The target was a PH domain-containing protein from Gammaproteobacteria.

Target sequence: MIDQTDKHLKEWVATIEDNITVSLEAPTDLKDKEQRVIWLYLIDLAEMTPHQESKKSNWRIFLRYLVTVSATPPEEAHRLLGKLLLATLESSEFEVEPEPIPVSLWTAFGIIPRPAFMLRVPLNTKKLDRKSKPVLNLVAHTPQR

Starting minibinder sequence: SRLSPAQRRAAERQARRNRREIRRLLPGLPEIRRLAEEVNEWNLRHAPPGMEYPAARLMPFVRRVARRAAAS

The predicted pose of the binder on its target:
Amino acid sequence: MIDQTDKHLKEWVATIEDNITVSLEAPTDLKDKEQRVIWLYLIDLAEMTPHQESKKSNWRIFLRYLVTVSATPPEEAHRLLGKLLLATLESSEFEVEPEPIPVSLWTAFGIIPRPAFMLRVPLNTKKLDRKSKPVLNLVAHTPQR
Amino acid sequence: SRLSPAQRRAAERQARRNRREIRRLLPGLPEIRRLAEEVNEWNLRHAPPGMEYPAARLMPFVRRVARRAAAS
Repeated sequence: MIDQTDKHLKEWVATIEDNITVSLEAPTDLKDKEQRVIWLYLIDLAEMTPHQESKKSNWRIFLRYLVTVSATPPEEAHRLLGKLLLATLESSEFEVEPEPIPVSLWTAFGIIPRPAFMLRVPLNTKKLDRKSKPVLNLVAHTPQR
Repeated sequence: SRLSPAQRRAAERQARRNRREIRRLLPGLPEIRRLAEEVNEWNLRHAPPGMEYPAARLMPFVRRVARRAAAS
């Protein structure tokens, strides 16, 4: 499931920017000044806050990816990140988390804080566990039978 | 990998602890359990030097799902 999501995201990025390296690894400072890298690092999972009145709904689960860019000069990194952010905001599929990226995450990577955003990628909820079989809407139509 | 051998072993211990808890907390949700196990193993394979941060984030999700399933 993660591997299919990773492939989907790489394909999506390819529609946004050509001739770019996409890495799924933890972001690092680049030694090669000519290299441009978009980092898509899987952080964890989240569940959607329930808005449903029925306890019989499928689980709504998201993968959370950190999105950041390494490029030289810094203006190019900012341009690419802004392009990715705008594409995400225009997407009907993905969401951007509004919360700031915590400093503890950057500490874990061993790099100083840099421009980034958190991407939420929904998983196909039809393949996740169901609490129960849907009760038929037909109950109102069946009492005579 | 960017991890020292000591950091690798610590990451492996944390991943084993998480795996045991995921199996304990989500027995009635086999597909969500499998997903959490997959993320746990991904975190281990791609661990940054501060491995504890990603592993700590997964378990609050697992516990929230377990609580909501029990409340239903």

All structures and binding effects described here are computed estimates, which only experiments could confirm.

The first mutant had glutamine in place of Leu29, in the loop before the binder's second helix, and was predicted to bind more weakly than the starting design. Leucine had packed against the target's Trp59 and Asp129, whereas glutamine only grazed Trp59. The binder's Pro30 and Glu31 also lost contacts with Asp129. A polar amide was probably a poor partner for the tryptophan ring.

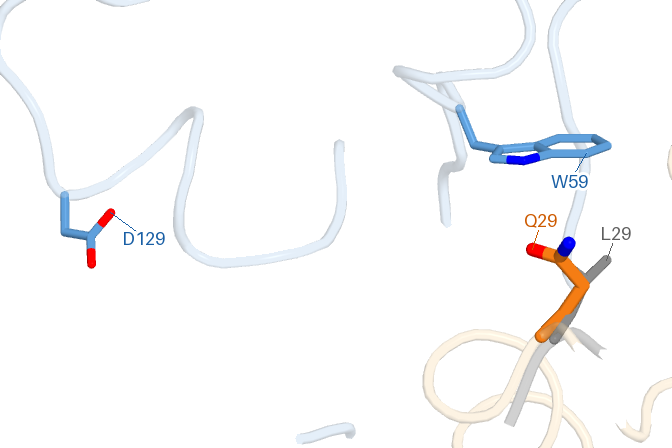
Glutamine in place of Leu29 beside target Trp59 and Asp129, with the old side chain gray, the new one orange and target residues blue. The close-ups each come from a single predicted structure, whose polar contacts are dashed; the text follows the consensus of the predictions, so the two can differ.

With glycine in place of Pro27, in the same loop, predicted affinity rose. Neither residue made steady contact with the target, but farther along the binder, Tyr53 began to pack on the target's Ile43. Glycine may have let the loop relax, although the contacts did not establish a cause. This mutant became the incumbent, the design against which further mutations were made and judged.

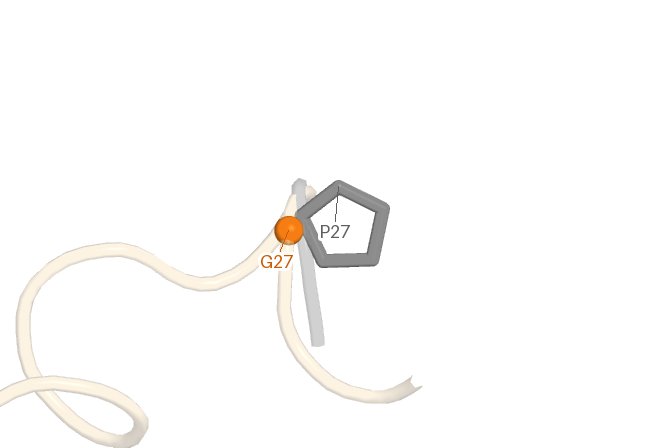
Glycine in place of Pro27, with no target residue near enough to draw.

Three mutations came together in the second helix: leucine in place of Ile32, aspartate in place of Glu38 and arginine in place of Trp42. Computed binding went down. Leu32 still packed on the target's Trp59 but lost the backbone hydrogen bond to Asp129, and the shorter Asp38 no longer hydrogen-bonded to the backbone of target Met1 and Ile2. Arg42 formed a salt bridge with the target's Asp6 while giving up tryptophan's packing on Ile2 and Leu24. The losses apparently outweighed the gains, but no single mutation could be blamed.

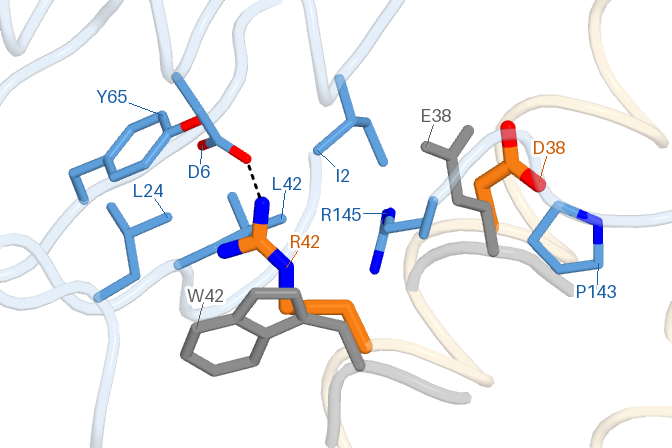
Arginine in place of Trp42 and aspartate in place of Glu38, with target residues including Ile2, Asp6, Leu24 and Leu42.

The next mutant combined alanine in place of Arg33 and glutamine in place of Trp42, both in the second helix, with arginine in place of His46 in the following loop. It was a better predicted binder and became the incumbent. Position 33 had no lasting target contact either way, and Gln42 kept the packing on target Ile2 and Leu42, though not Leu24. Histidine had hydrogen-bonded to the target's Glu25; arginine formed salt bridges with both Glu25 and Asp6 and packed on Leu24. Elsewhere, the binder's Val39 and Asn43 gained contacts with the target strand spanning Leu42 to Asp44, while several contacts with Asp129 disappeared. A positive charge between acidic residues was a plausible source of the gain, though the mutations were not separated here.

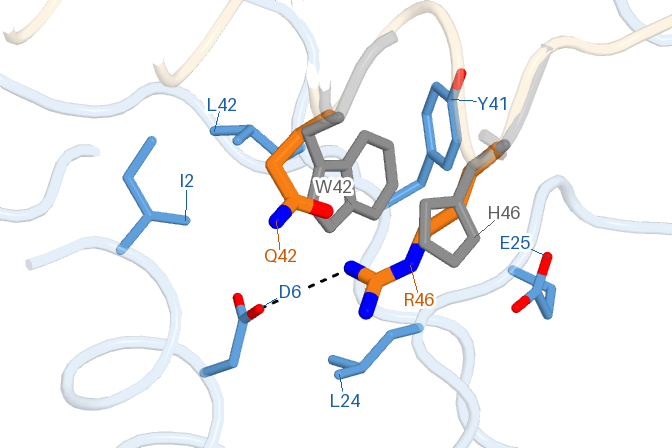
Arginine in place of His46 and glutamine in place of Trp42, with target Ile2, Asp6, Leu24, Glu25, Tyr41 and Leu42.

Tryptophan in place of Met51, at the start of the third helix, left predicted affinity about the same, and the incumbent stayed. Neither side chain engaged the target steadily, so the larger ring added no packing of its own. The binder's contacts with target Asp129 returned, while some with Asp44 and Glu47 dropped away.

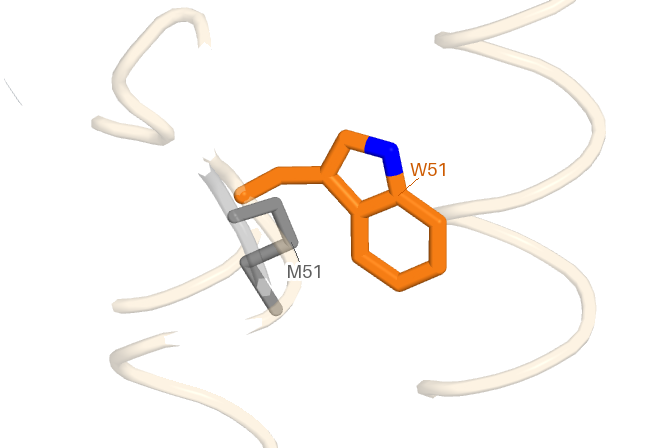
Tryptophan in place of Met51, with no target residue within drawing range.

Glutamate in place of the loop residue Arg46 gave a poorer predicted binder. The backbone hydrogen bond to the target's Tyr41 survived, but the salt bridges with Asp6 and Glu25 and the packing on Leu24 did not. The new carboxylate also sat close to the like charge of Glu25, which suggested that this acidic patch preferred a positive partner.

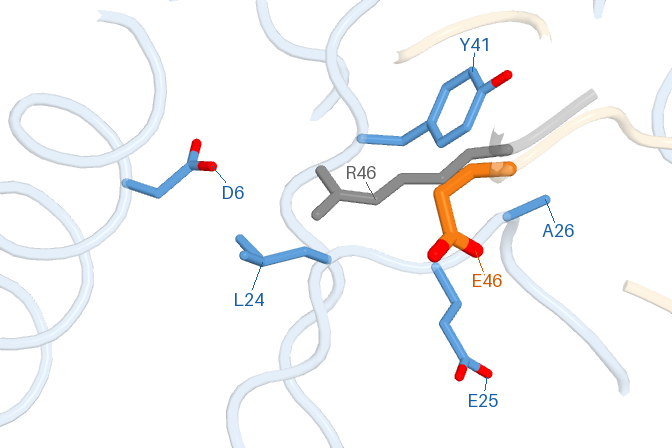
Glutamate in place of Arg46, with target Asp6, Leu24, Glu25, Ala26 and Tyr41.

Predicted affinity fell with alanine in place of Leu35, in the second helix. Leucine had rested against a hydrophobic cluster formed by the target's Leu45, Ile61 and Leu123, whereas alanine touched only Met1. The binder's Ile32 picked up contact with Ile61, but a methyl group at position 35 probably left the cluster underfilled.

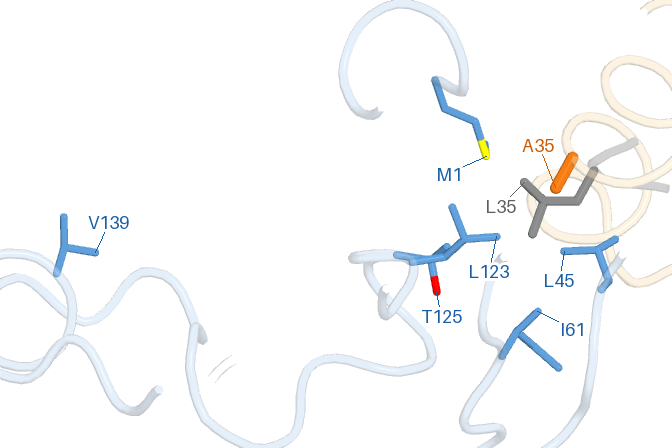
Alanine in place of Leu35, with target residues including Met1, Leu45, Ile61 and Leu123.

A mutant with valine in place of Phe61, in the third helix, was predicted to bind far more weakly. The phenyl ring had lain across the target's Leu45, Ala46, Glu47 and Ile61, and valine reached only Leu45. Although the binder's Leu35 and Leu58 gained some packing, this stretch of strand seemed to need a broad hydrophobic side chain to cover it.

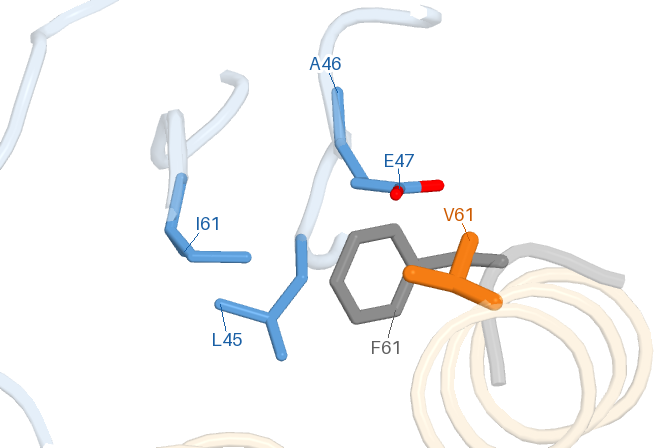
Valine in place of Phe61, with target Leu45, Ala46, Glu47 and Ile61.

Lysine in place of Arg57, also in the third helix, made little difference to computed binding and was not kept. Both residues packed on the target's Ile43 and Asp44 and lay near its positively charged Arg64, but only arginine formed a salt bridge with Asp44. That bridge appeared dispensable when a long, basic side chain preserved the packing.

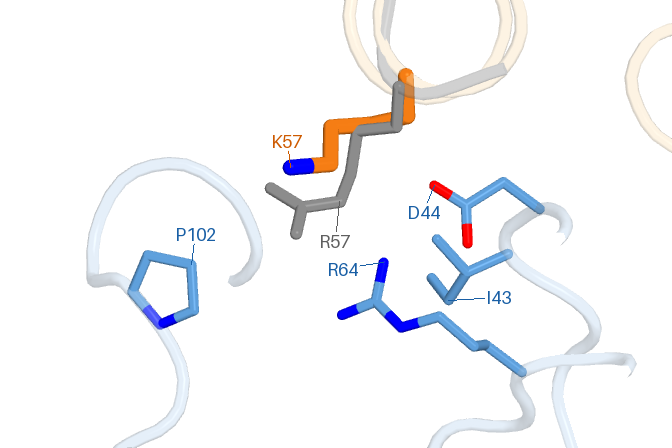
Lysine in place of Arg57, with target Ile43, Asp44, Arg64 and Pro102.

With isoleucine in place of Arg46, in the loop after the second helix, computed binding went down sharply. Isoleucine packed on the target's Glu25 and Tyr41 and kept the backbone hydrogen bond, but it could not pair with Asp6 or Glu25 and no longer touched Leu24. Renewed binder contacts with target Asp129 did not compensate. Since an uncharged residue also cost predicted affinity, repulsion could not be the whole story at this position; arginine's charge and reach probably contributed in their own right.

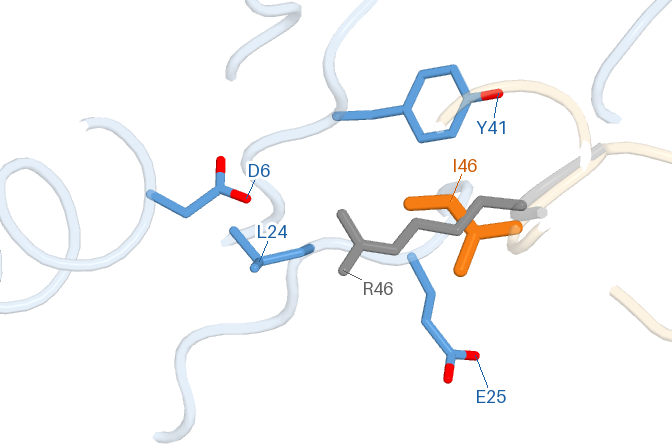
Isoleucine in place of Arg46, with target Asp6, Leu24, Glu25 and Tyr41.

Phenylalanine in place of Leu58, in the third helix, made a much poorer predicted binder. Leucine had only brushed the target's Asp44 and Leu45. The ring packed on Asp44, and the binder's neighboring Arg57 lost both its packing and its salt bridge with that residue. Losing the bridge alone had been tolerated with lysine, so crowding by the ring was the likelier explanation.

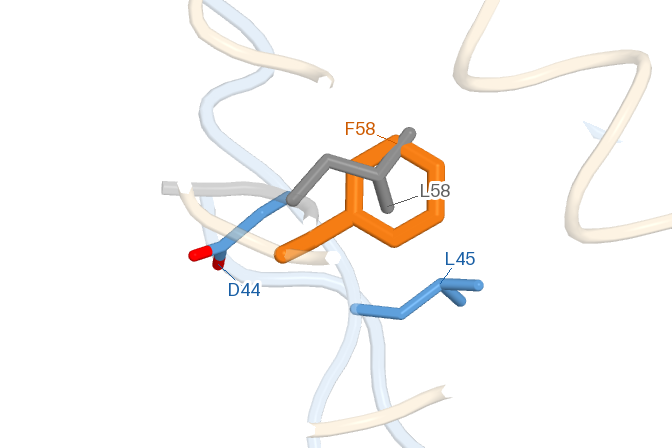
Phenylalanine in place of Leu58, with target Asp44 and Leu45.

Predicted affinity held roughly steady with glutamate in place of Pro54, early in the third helix, and the incumbent remained. Proline had made no steady target contact, and glutamate merely skimmed the target's Leu105 and Ala108. Binder residues 29 to 31 regained contacts with target Asp129, again without a clear benefit.

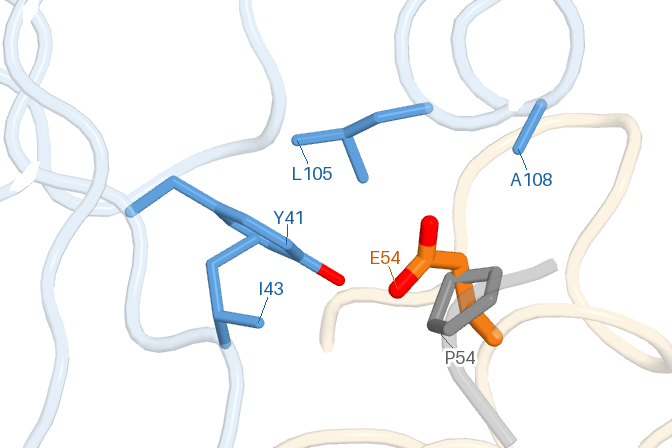
Glutamate in place of Pro54, with target Tyr41, Ile43, Leu105 and Ala108.

The mutant with arginine in place of Pro60, midway along the third helix, was predicted to bind more tightly and became the incumbent. Neither residue held a contact with the target. Elsewhere, the binder's Ile32 and Leu35 gained packing on target Ile61 and Ile2 respectively, and Gln42 hydrogen-bonded to Asp3, while binder Asn43 lost a hydrogen bond to the backbone of target Ile43. Proline lacks the amide hydrogen needed for helical hydrogen bonding, so replacing it may have steadied the helix just before the binder's Phe61.

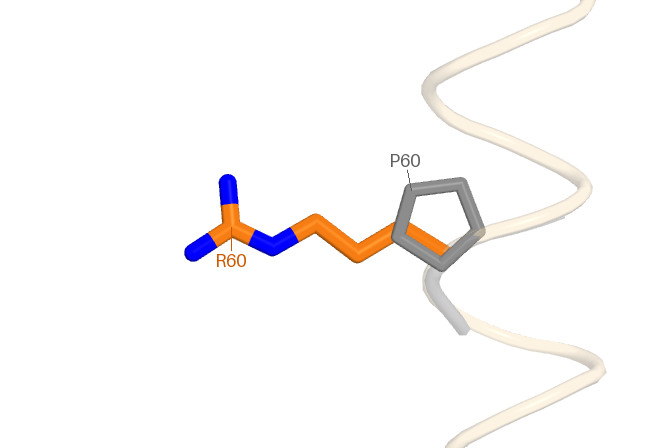
Arginine in place of Pro60, with no target residue close enough to show.

Valine in place of Pro49, in the loop between the second and third helices, lowered predicted affinity. Valine kept proline's packing on the target's Phe109 and added Gly110. However, the binder's Val39, Gln42 and Asn43 lost contacts with target Asp44, Asp3 and Tyr41 respectively. Proline's rigidity may have helped position the preceding helix.

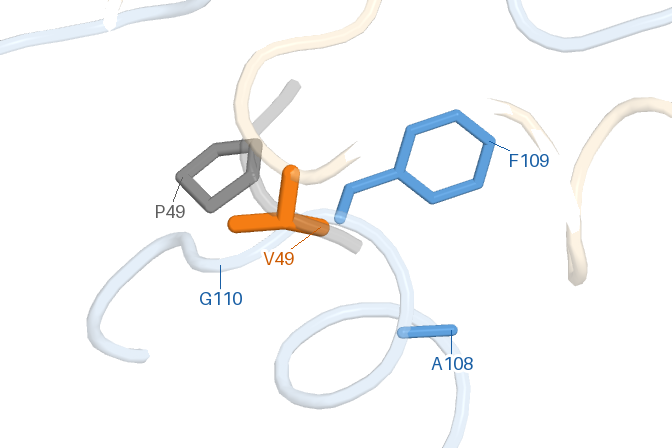
Valine in place of Pro49, with target Ala108, Phe109 and Gly110.

Computed binding barely moved with asparagine in place of Glu31, near the start of the second helix, so the mutation was not adopted. Both residues packed on the target's Leu128 and Asp129 and made a backbone hydrogen bond to Asp129. Asparagine added a hydrogen bond to the backbone of target Lys127, perhaps offset by losses elsewhere, including the salt bridge from binder Arg64 to target Glu47.

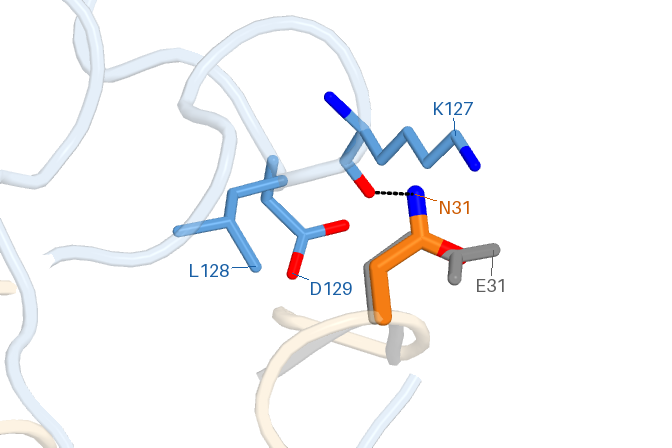
Asparagine in place of Glu31, with target Lys127, Leu128 and Asp129.

Isoleucine in place of the loop residue Leu29 gave a comparable predicted binder, leaving the incumbent unchanged. Leucine's packing on the target's Trp59 and Asp129 shrank to a light touch on Trp59, much as it had with glutamine. That lost packing therefore did not explain the earlier drop by itself. Hydrophobic character may have mattered more, though the two mutations were made in different backgrounds.

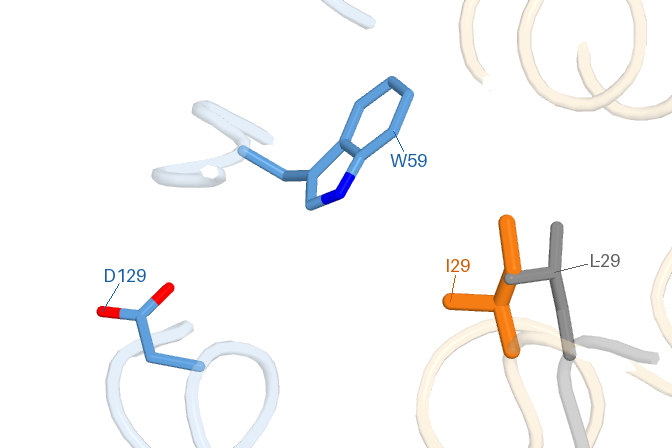
Isoleucine in place of Leu29, with target Trp59 and Asp129.

With isoleucine in place of Arg68, late in the third helix, predicted affinity was essentially unchanged and the incumbent stood. Arginine had packed on the target's Glu47, Thr49 and Trp59, and isoleucine kept only Trp59. The binder's Asn43 regained its hydrogen bond to the backbone of target Ile43. Arginine's extra reach seemed to add little at this edge of the interface.

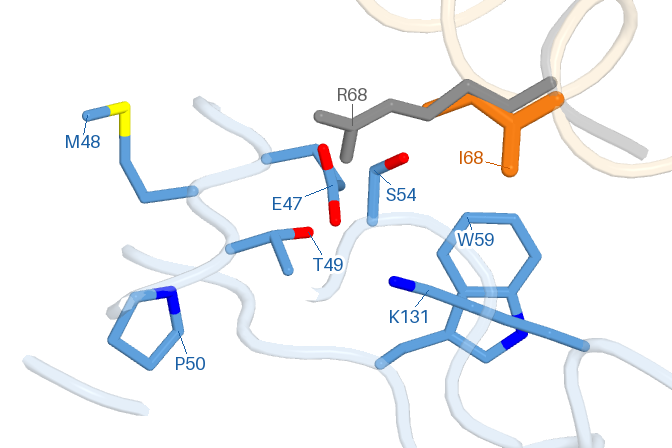
Isoleucine in place of Arg68, with target residues including Glu47, Thr49 and Trp59.

The best design overall carried glycine in place of Pro27, alanine in place of Arg33, glutamine in place of Trp42, arginine in place of His46 and arginine in place of Pro60. It was predicted to bind far more tightly than the starting design, with a confidently modelled interface.

Final minibinder sequence: SRLSPAQRRAAERQARRNRREIRRLLGGLPEIARLAEEVNEQNLRRAPPGMEYPAARLMRFVRRVARRAAAS

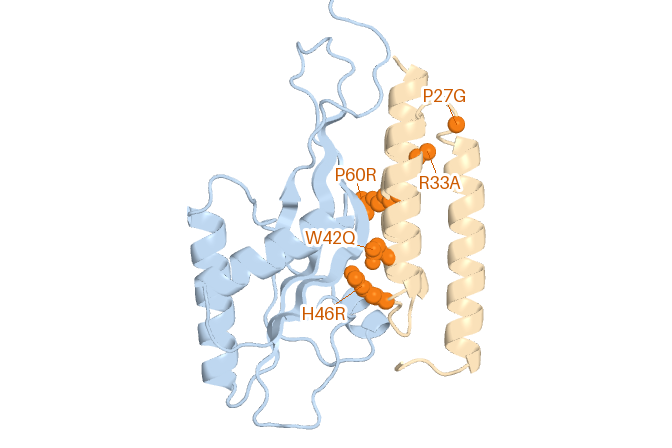
The whole final complex, with the target pale blue, the binder pale orange and side chains that differ from the start shown as orange spheres.

The predictions favored a binder that covered the target's hydrophobic strand surface around Leu45 and Ile61, using a broad aromatic ring at binder position 61 and a leucine-sized side chain at 35. They also favored arginine at 46, facing the target's acidic Asp6 and Glu25. Supporting contacts came from the binder's Ile32 and Val65 on target Trp59, from Glu38, Val39 and Gln42 around target Ile2, and from Tyr53 on target Ile43 and the helix bearing Leu105, although none of these was mutated alone. Binder positions 31, 51, 54, 57 and 68 tolerated the substitutions tried, and contacts with target Asp129 came and went without tracking predicted affinity.

The computed results argued against small side chains at binder positions 35 and 61, an acidic or branched hydrophobic residue at 46, an aromatic ring at 58 and a polar amide at 29. Prolines were best judged individually: the predictions favored keeping Pro49 against the target's Phe109, but replacing those at 27 and 60, which made no steady contact with the target.